The target was a DUF2555 domain-containing protein from an unclassified Synechococcus.

Target sequence: MTDSPSITPELIAAQTEASMQDLGRRLDEDDYPSPFAALNDWHLLRAVAIHRPELARPYVHLVDQEPFDED

Starting nanobody, numbered sequentially along its chain: EVQLVESGGGLVQPGGSLRLSCAASGVTGRIFLEGWFRQAPGKGREFVATHLRLMGRVRTNYADSVKGRFTISRDNAGNSVYLQMNSLRAEDTAVYYCLFIVDLSPRSYEQLDYWGQGTQVTVSS

Modelled complex:
């Protein structure tokens, strides 16, 4: 129930420029059937930004946050 | 230690209203999501209503089956989330769970999911 797909070194290494373009599009457009899918993709982008920063560079604004209003 | 205390469940007639509360204590760090899920007998756990706090936005989402009848809200002064349930129907009968999803660390891509123990809602004529 809380078990999302694991973000593994293999998954991070499998990302390409094309997969990152689609990832960025999905996040920008909120193209998800559920908030969990969006959060999983957001975490994948953060993982790529940490481990493969050149590949994530065009999309890091989507995982840059803080601070905006604390609710 | 994180604790989630749910309350407000019970037995109501069709067309009635209930307000569920979930008081969260000990939560530190950034909250990605707060919300409500439910599980009817013999079914999987179903999304009901969430606030998703991501990419500088707060997104409120409802399951189609509850739109216009249920309202999620949060007390930002305390870490309490609420579900106002109006115009209740028999198909709303379920155990309702609150969920908080919290960032483990800004230097990682892991999260902590905190679930309540559940509160029973029964809608019966």
């Amino acid at each position: 129930m809380t078990d999302s797909p694991s973000i593994t070194p293999e998954l991070i290494a499998a990302q390409t420029e094309a997969s990152m373009q689609d990832l960025g599009r999905r996040l920008d457009e909120d193209d998800y059937p559920s908030p969990f899918a969006a959060l999983n993709d957001w975490h994948l982008l953060r993982a790529v930004a940490i481990h493969r920063p050149e590949l994530a560079r065009p999309y890091v604004h989507l995982v840059d946050q803080e601070p905006f209003d604390e609710d | 230690e994180v604790q989630l205390v749910e309350s407000g469940g019970g037995l109501v007639q069709p067309g009635g209203s209930l307000r569920l509360s979930c008081a969260a204590s000990g939560v530190t760090g950034r909250i990605f999501l707060e919300g409500w899920f439910r599980q009817a007998p013999g079914k999987g756990r179903e999304f009901v209503a969430t606030h998703l706090r991501l990419m500088g936005r707060v997104r409120t989402n409802y399951a189609d089956s509850v739109k216009g009848r249920f309202t999620i809200s949060r007390d930002n002064a305390g870490n309490s989330v609420y579900l106002q349930m109006n115009s209740l129907r028999a198909e709303d009968t379920a155990v309702y769970y609150c969920l908080f999803i919290v960032d483990l660390s800004p230097r990682s891509y892991e999260q902590l999911d905190y679930w309540g123990q559940g509160t029973q809602v029964t809608v019966s004529s």

All structures and binding effects described here were computed, and none was measured.

The first mutant was R57Q/R59K/E110T. In the starting binder, R59 of CDR2 lay against target D30 and formed a salt bridge with it, R57 grazed target L27 and D28, and E110 of CDR3 grazed target H43. The mutant was predicted to bind much more weakly, and the starting sequence remained the working design. No reliable binding arrangement emerged. Replacing both arginines may have weakened the attraction to the acidic D28 and D30, although the effects of the three mutations could not be separated.

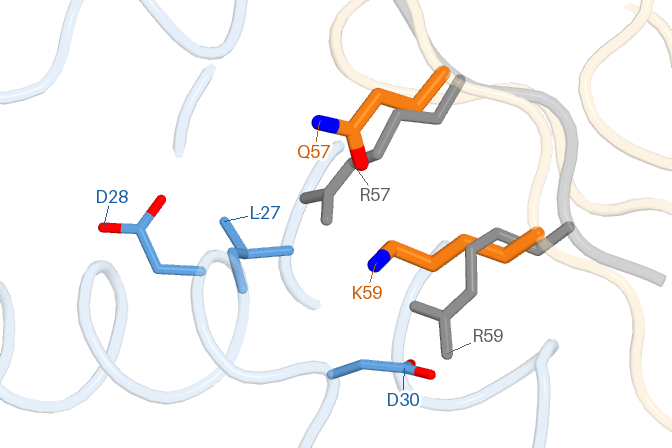
R57Q and R59K beside target L27, D28 and D30, with old side chains in gray, new ones in orange and target residues in blue. Throughout, dashed lines are the polar contacts of just the one model drawn; a bond that most other predictions lack is treated as absent in the text.

F32Q/G56Y/S108W altered all three CDRs. Binder F32 packed against target L39, W42 and H43, S108 had a backbone hydrogen bond with target R46, and G56 made no lasting contact. This combination was predicted to destabilize the complex severely and was discarded. Its position on the target was uncertain, but polar glutamine plausibly suited the leucine and tryptophan poorly, and either new aromatic ring could have caused crowding.

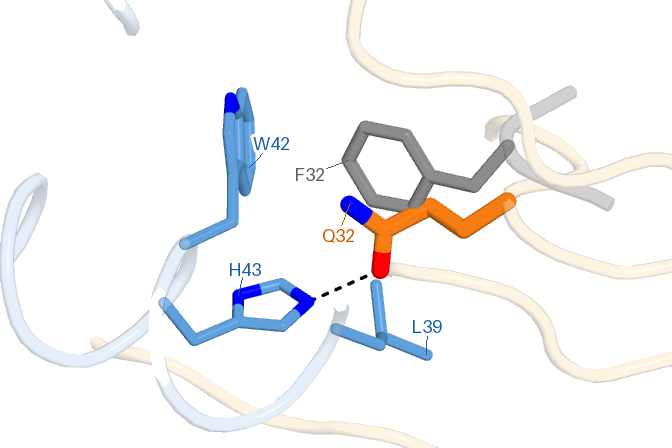
F32Q with target L39, W42 and H43.

D103E lengthened a CDR3 side chain that formed a salt bridge with target R46. The mutant was predicted to bind more tightly and became the working design. E103 kept the bridge, though it lay near the like-charged target E66, and binder S105 lost its backbone hydrogen bond with R46. The extra methylene may have let the carboxylate meet the arginine with less strain, but the contacts alone did not explain the gain.

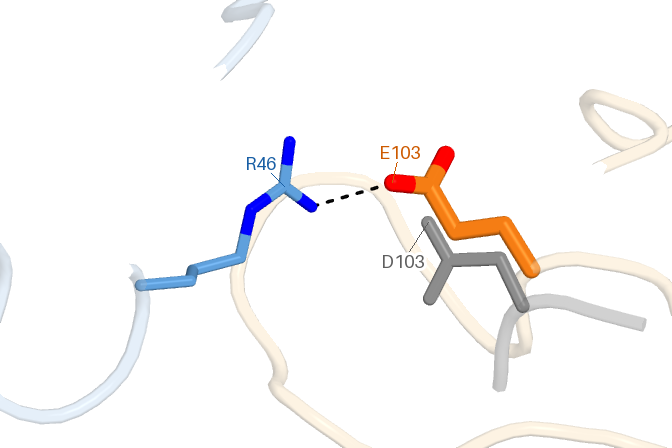
D103E with target R46.

F32L exchanged the CDR1 ring lying on target L39, W42 and H43 for a smaller aliphatic group. Predicted binding was essentially unchanged, and the mutation was not adopted at this point. L32 still covered L39 and W42 but no longer packed against H43, while binder M55 lost its contact with W42. A hydrophobic side chain apparently sufficed here, without any need for an aromatic ring.

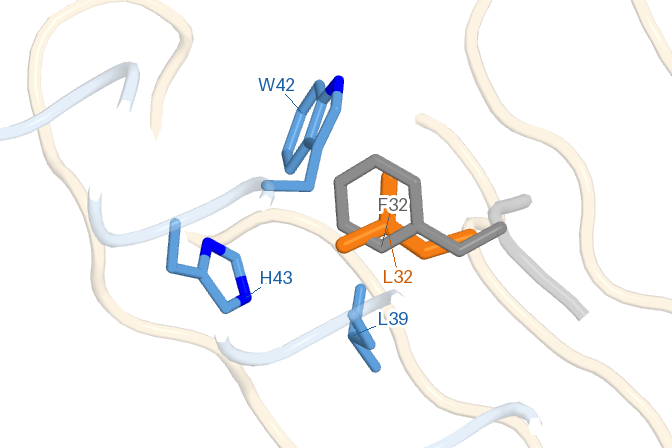
F32L with target L39, W42 and H43.

In G56Y/E103L/R107K, the binder residue paired with target R46, E103, changed along with two peripheral ones. G56 had brushed target D64, and R107 had brushed target I50, F68 and D69. Much weaker binding was predicted, so the working design stood. The mutant had no dependable placement. Leucine could not have maintained the salt bridge, which offered one explanation. However, G56Y had now appeared in two strongly weakened mutants, and a tyrosine in place of a flexible glycine may also have contributed.

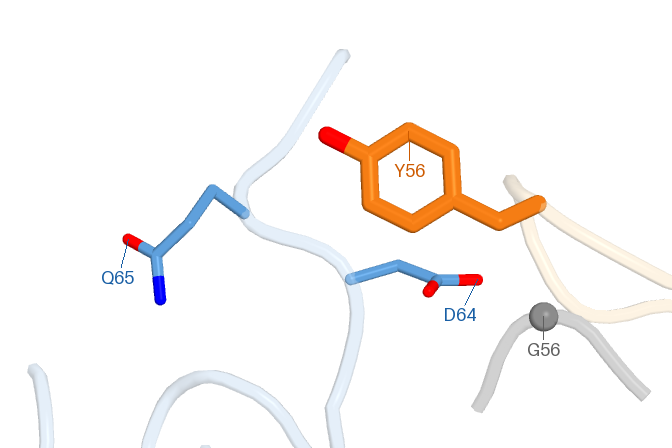
G56Y with target D64 and Q65.

R107G removed the CDR3 side chain that lightly touched target I50, F68 and D69. The mutation was predicted to leave the stability of the complex about the same and was set aside. G107 made only glancing contact with target R46 and I50. Since a long, charged side chain could be deleted at no evident cost, it probably contributed little.

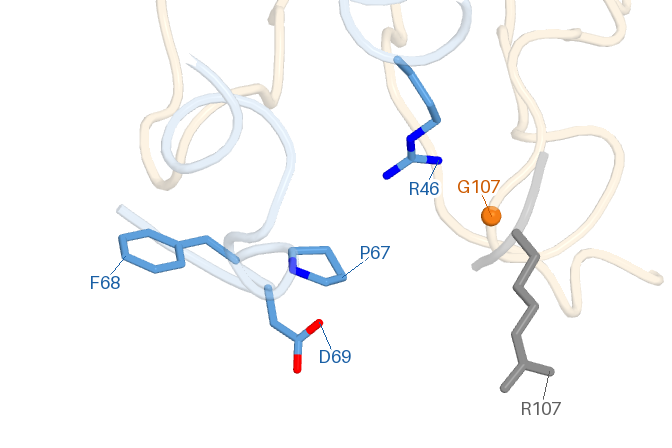
R107G with target R46, P67, F68 and D69.

F32L/L33I/R107G joined two earlier mutations to a change at binder L33, which packed only against target P35. As before, F32 rested on target L39, W42 and H43, and R107 lay at the margin. Together the mutations were predicted to stabilize the complex, and all three entered the working design. L32 and G107 behaved as they had singly, whereas I33 reached target F36 and L39 as well as P35. Isoleucine branches closer to the backbone than leucine, a shape that may have fitted this hydrophobic helical surface better. Because the other two mutations had each been neutral, L33I was the likeliest source of the gain.

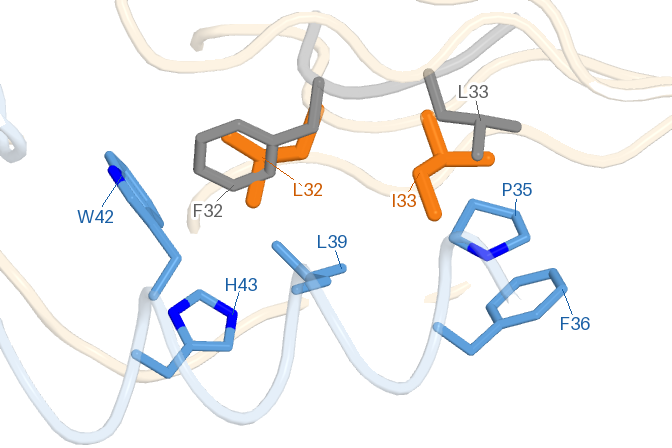
F32L and L33I with target P35, F36, L39, W42 and H43.

R30L/Y109T/L112I came next. Binder R30 lay against target W42, close to the positive charge of target R46, and L112 had no persistent contact. Y109 of CDR3 packed among target I7, H43, R46, A47, I50 and H51 and formed a hydrogen bond with H51. The mutant was predicted to bind far more weakly and was dropped. No well-defined complex was obtained. Threonine was probably too short to span the tyrosine's site, and any relief of the repulsion between R30 and R46 evidently did not compensate, though no mutation could be blamed individually.

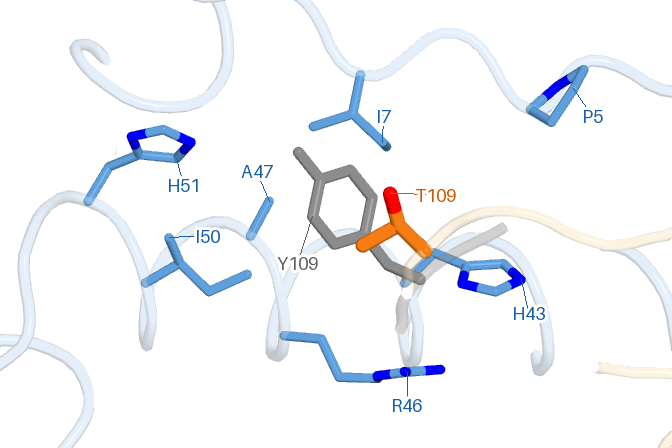
Y109T with target I7, H43, R46, A47, I50 and H51.

I33L restored the original leucine where the binder's isoleucine touched target P35, F36 and L39. The reversion was predicted to destabilize the complex, and I33 was retained. Leucine again reached only P35, and a new contact between binder T50 and that proline did not make up the difference. This single change isolated the benefit of isoleucine. With the two isomers equal in size and similar in hydrophobicity, the preference most likely reflected shape.

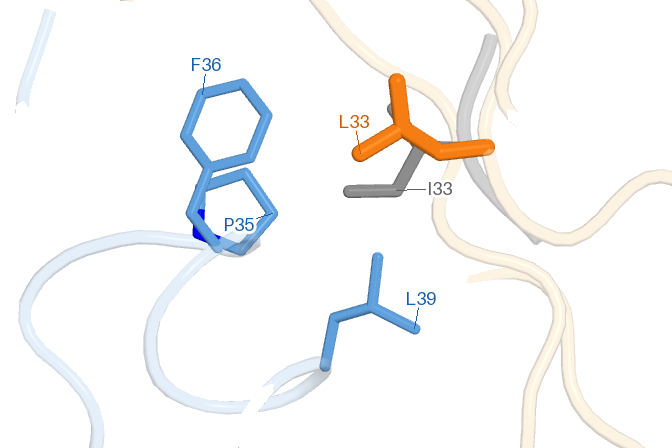
I33L with target P35, F36 and L39.

Y109L changed only the binder tyrosine that lay between target I7 and the helix carrying H43, R46, A47, I50 and H51. A large loss of affinity was predicted, and the tyrosine stayed. L109 packed against just R46 and A47, and the hydrogen bond to H51 disappeared. Elsewhere, binder T50 gained contact with target P35 as binder N61 lost it, and binder R30 moved away from R46. Hydrophobicity alone seemed insufficient at position 109, where tyrosine supplied length, a flat face and a polar tip.

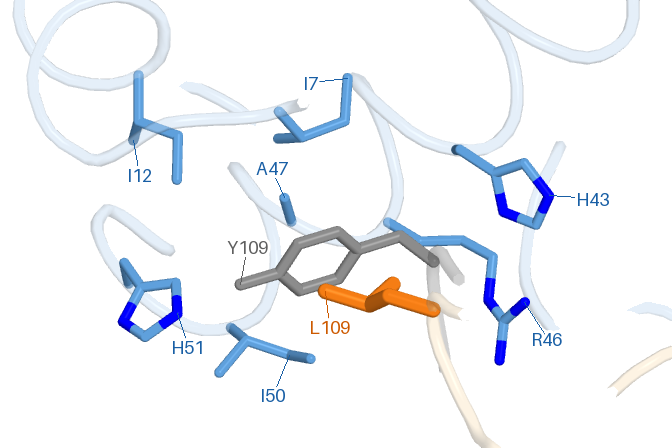
Y109L with target I7, H43, R46, A47, I50 and H51.

S105A removed the hydroxyl from a CDR3 serine that by now had no stable contact with the target. The mutant was predicted to bind about as tightly as the working design, which kept its serine. Alanine likewise made no lasting contact, suggesting that the hydroxyl mattered little to either the interface or the loop's shape.

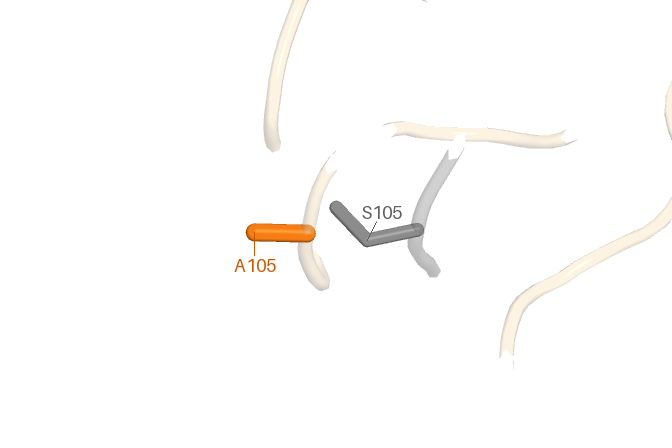
S105A, with no target residue near enough to be drawn.

T50M/I101Y/Y109L combined the leucine at 109 with two enlargements. Binder T50 skimmed target P35 and F36, I101 packed against target F36 and L39, and Y109 occupied its site between target I7 and H51. The set was predicted to destabilize the complex greatly and was not carried forward. How it would sit on the target was unresolved. Larger residues at 50 and 101 might have crowded F36, but Y109L had been very costly alone, so little could be concluded about them.

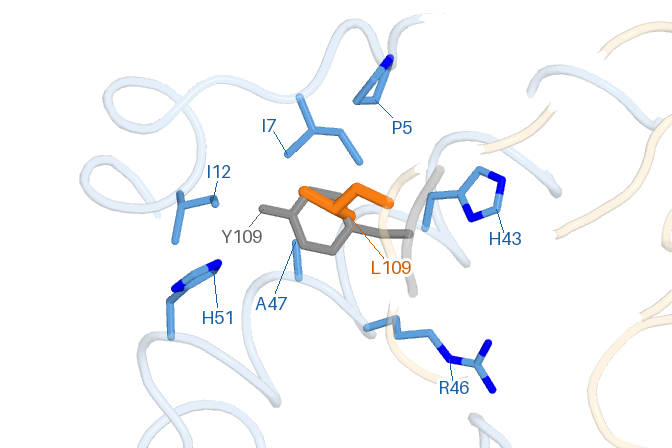
Y109L, with the mutant overlaid on the working design's pose, near target I7, H43, R46, A47 and H51.

Y109S kept a hydroxyl but removed the ring that packed against target I7 and the helical face from H43 to H51. This mutant was predicted to bind much more weakly, leaving the working design in place. S109 made a backbone hydrogen bond with target H43, but the packing and the bond to H51 were gone. A hydroxyl so close to the backbone presumably could not reach H51, and serine left most of the site empty.

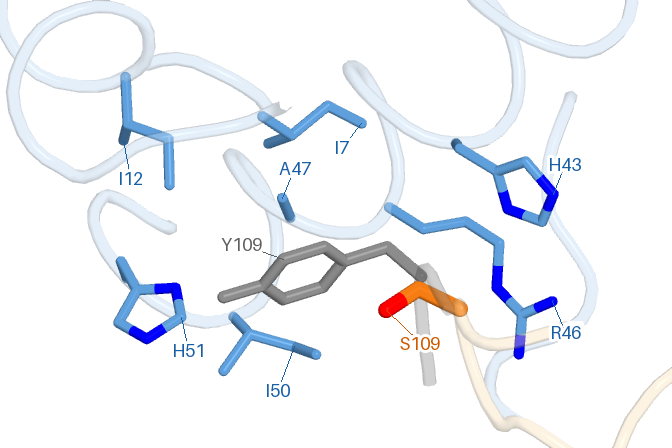
Y109S with target I7, H43, R46, A47, I50 and H51.

L54E/I101T/Y109G affected three packing residues of the binder. L54 lay on target L39 and W42, I101 on target F36 and L39, and Y109 along the helix bearing target R46 and H51. The complex was predicted to be strongly destabilized, and the mutant was rejected. No credible arrangement was found. Given the single substitutions at 109, losing that side chain could have been enough, although a charge at 54 and a smaller, polar residue at 101 would also be expected to suit their hydrophobic partners poorly.

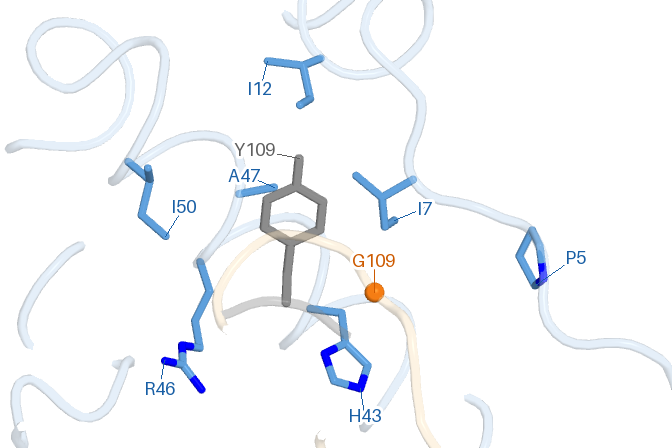
Y109G with target I7, H43, R46, A47 and I50.

G29N/L54I/Q111S made one change in each CDR. Binder G29 had no regular contact, L54 packed against target L39 and W42, and Q111 formed a hydrogen bond with target H43. Tighter binding was predicted, and this mutant became the working design. N29 remained without a steady partner, I54 packed only against W42, and S111 just brushed H43. Meanwhile, new backbone hydrogen bonds linked binder M55 with target D64 and binder Y109 with target H43. The mutated residues had lost contacts, so the gain may have come from small loop adjustments that favored their neighbors. It could not be assigned to any one mutation.

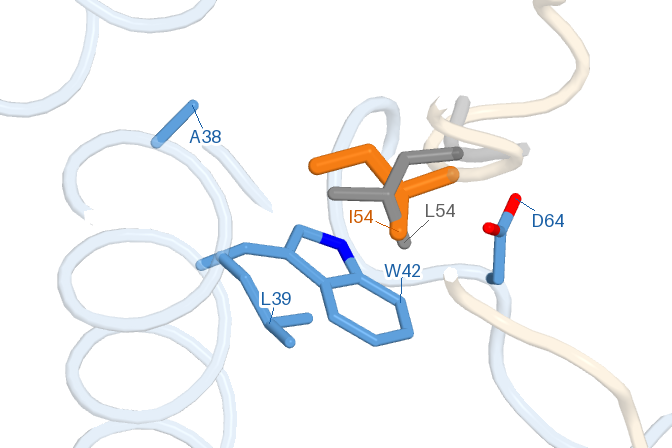
L54I with target A38, L39, W42 and D64.

In L52W/M55E/E110L, the replaced binder residues were L52, which rested on target P35, E110, which grazed target H43, and M55, which packed among target L27, W42 and L62 and had the backbone bond with target D64. The mutant was predicted to bind far more weakly and was not kept. Its binding geometry was uncertain. Glutamate at 55 would have brought a negative charge into a hydrophobic site beside D64, and tryptophan at 52 may have been too bulky, but neither was tested alone.

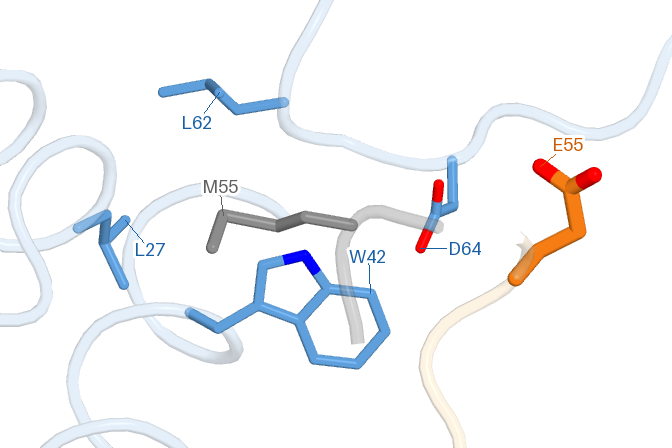
M55E, with the mutant overlaid on the working design's pose, near target L27, W42, L62 and D64.

S111A trimmed a CDR3 serine that made only faint contact with target H43. No appreciable change in binding was predicted, and S111 remained. Alanine touched the histidine just as lightly, so the serine hydroxyl appeared dispensable.

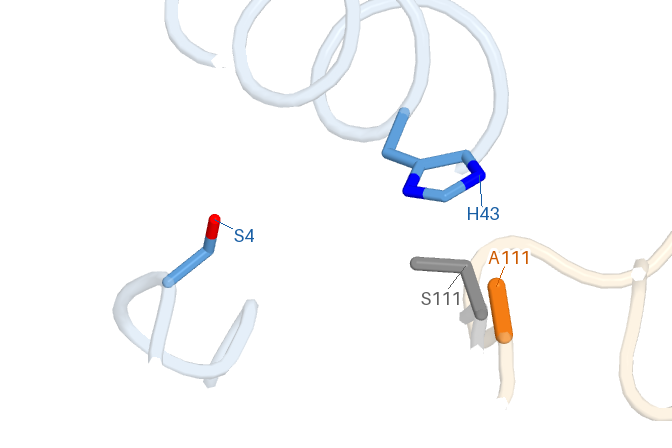
S111A with target S4 and H43.

The best design overall carried G29N/F32L/L33I/L54I/D103E/R107G/Q111S. It was predicted to bind much more tightly than the starting nanobody, although confidence in its modelled interface was only moderate.

Final sequence: EVQLVESGGGLVQPGGSLRLSCAASGVTNRILIEGWFRQAPGKGREFVATHLRIMGRVRTNYADSVKGRFTISRDNAGNSVYLQMNSLRAEDTAVYYCLFIVELSPGSYESLDYWGQGTQVTVSS

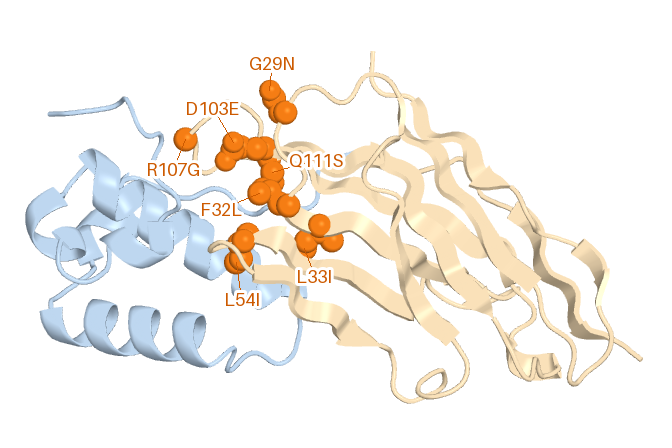
The final complex, with the target in pale blue, the binder in pale orange and the side chains that differ from the start as orange spheres.

The predictions favored, most clearly, a tyrosine at binder position 109, packed between target I7 and the helix running from H43 to H51 and hydrogen-bonded to H51. They also favored close hydrophobic coverage of target P35, F36, L39 and W42. Isoleucine fitted better than leucine at binder position 33, and either leucine or phenylalanine served at 32. Binder F37, L52, I54, L99 and I101 completed that surface, while M55 lay among target L27, W42 and L62.

Around this core, the modelled interface paired opposite charges. Glutamate was preferred to aspartate at binder position 103, facing target R46, and binder R30, R57 and R59 formed salt bridges with target D64, D28 and D30, respectively, though these arginines were never tested singly. Binder positions 105, 107 and 111 tolerated small side chains.

The predictions argued most firmly against shrinking Y109. Less certainly, because the evidence came from combined mutations, they disfavored polar or charged residues on the hydrophobic surface, added bulk at binder positions 52 and 56, and removal of the charges facing target R46, D28 and D30.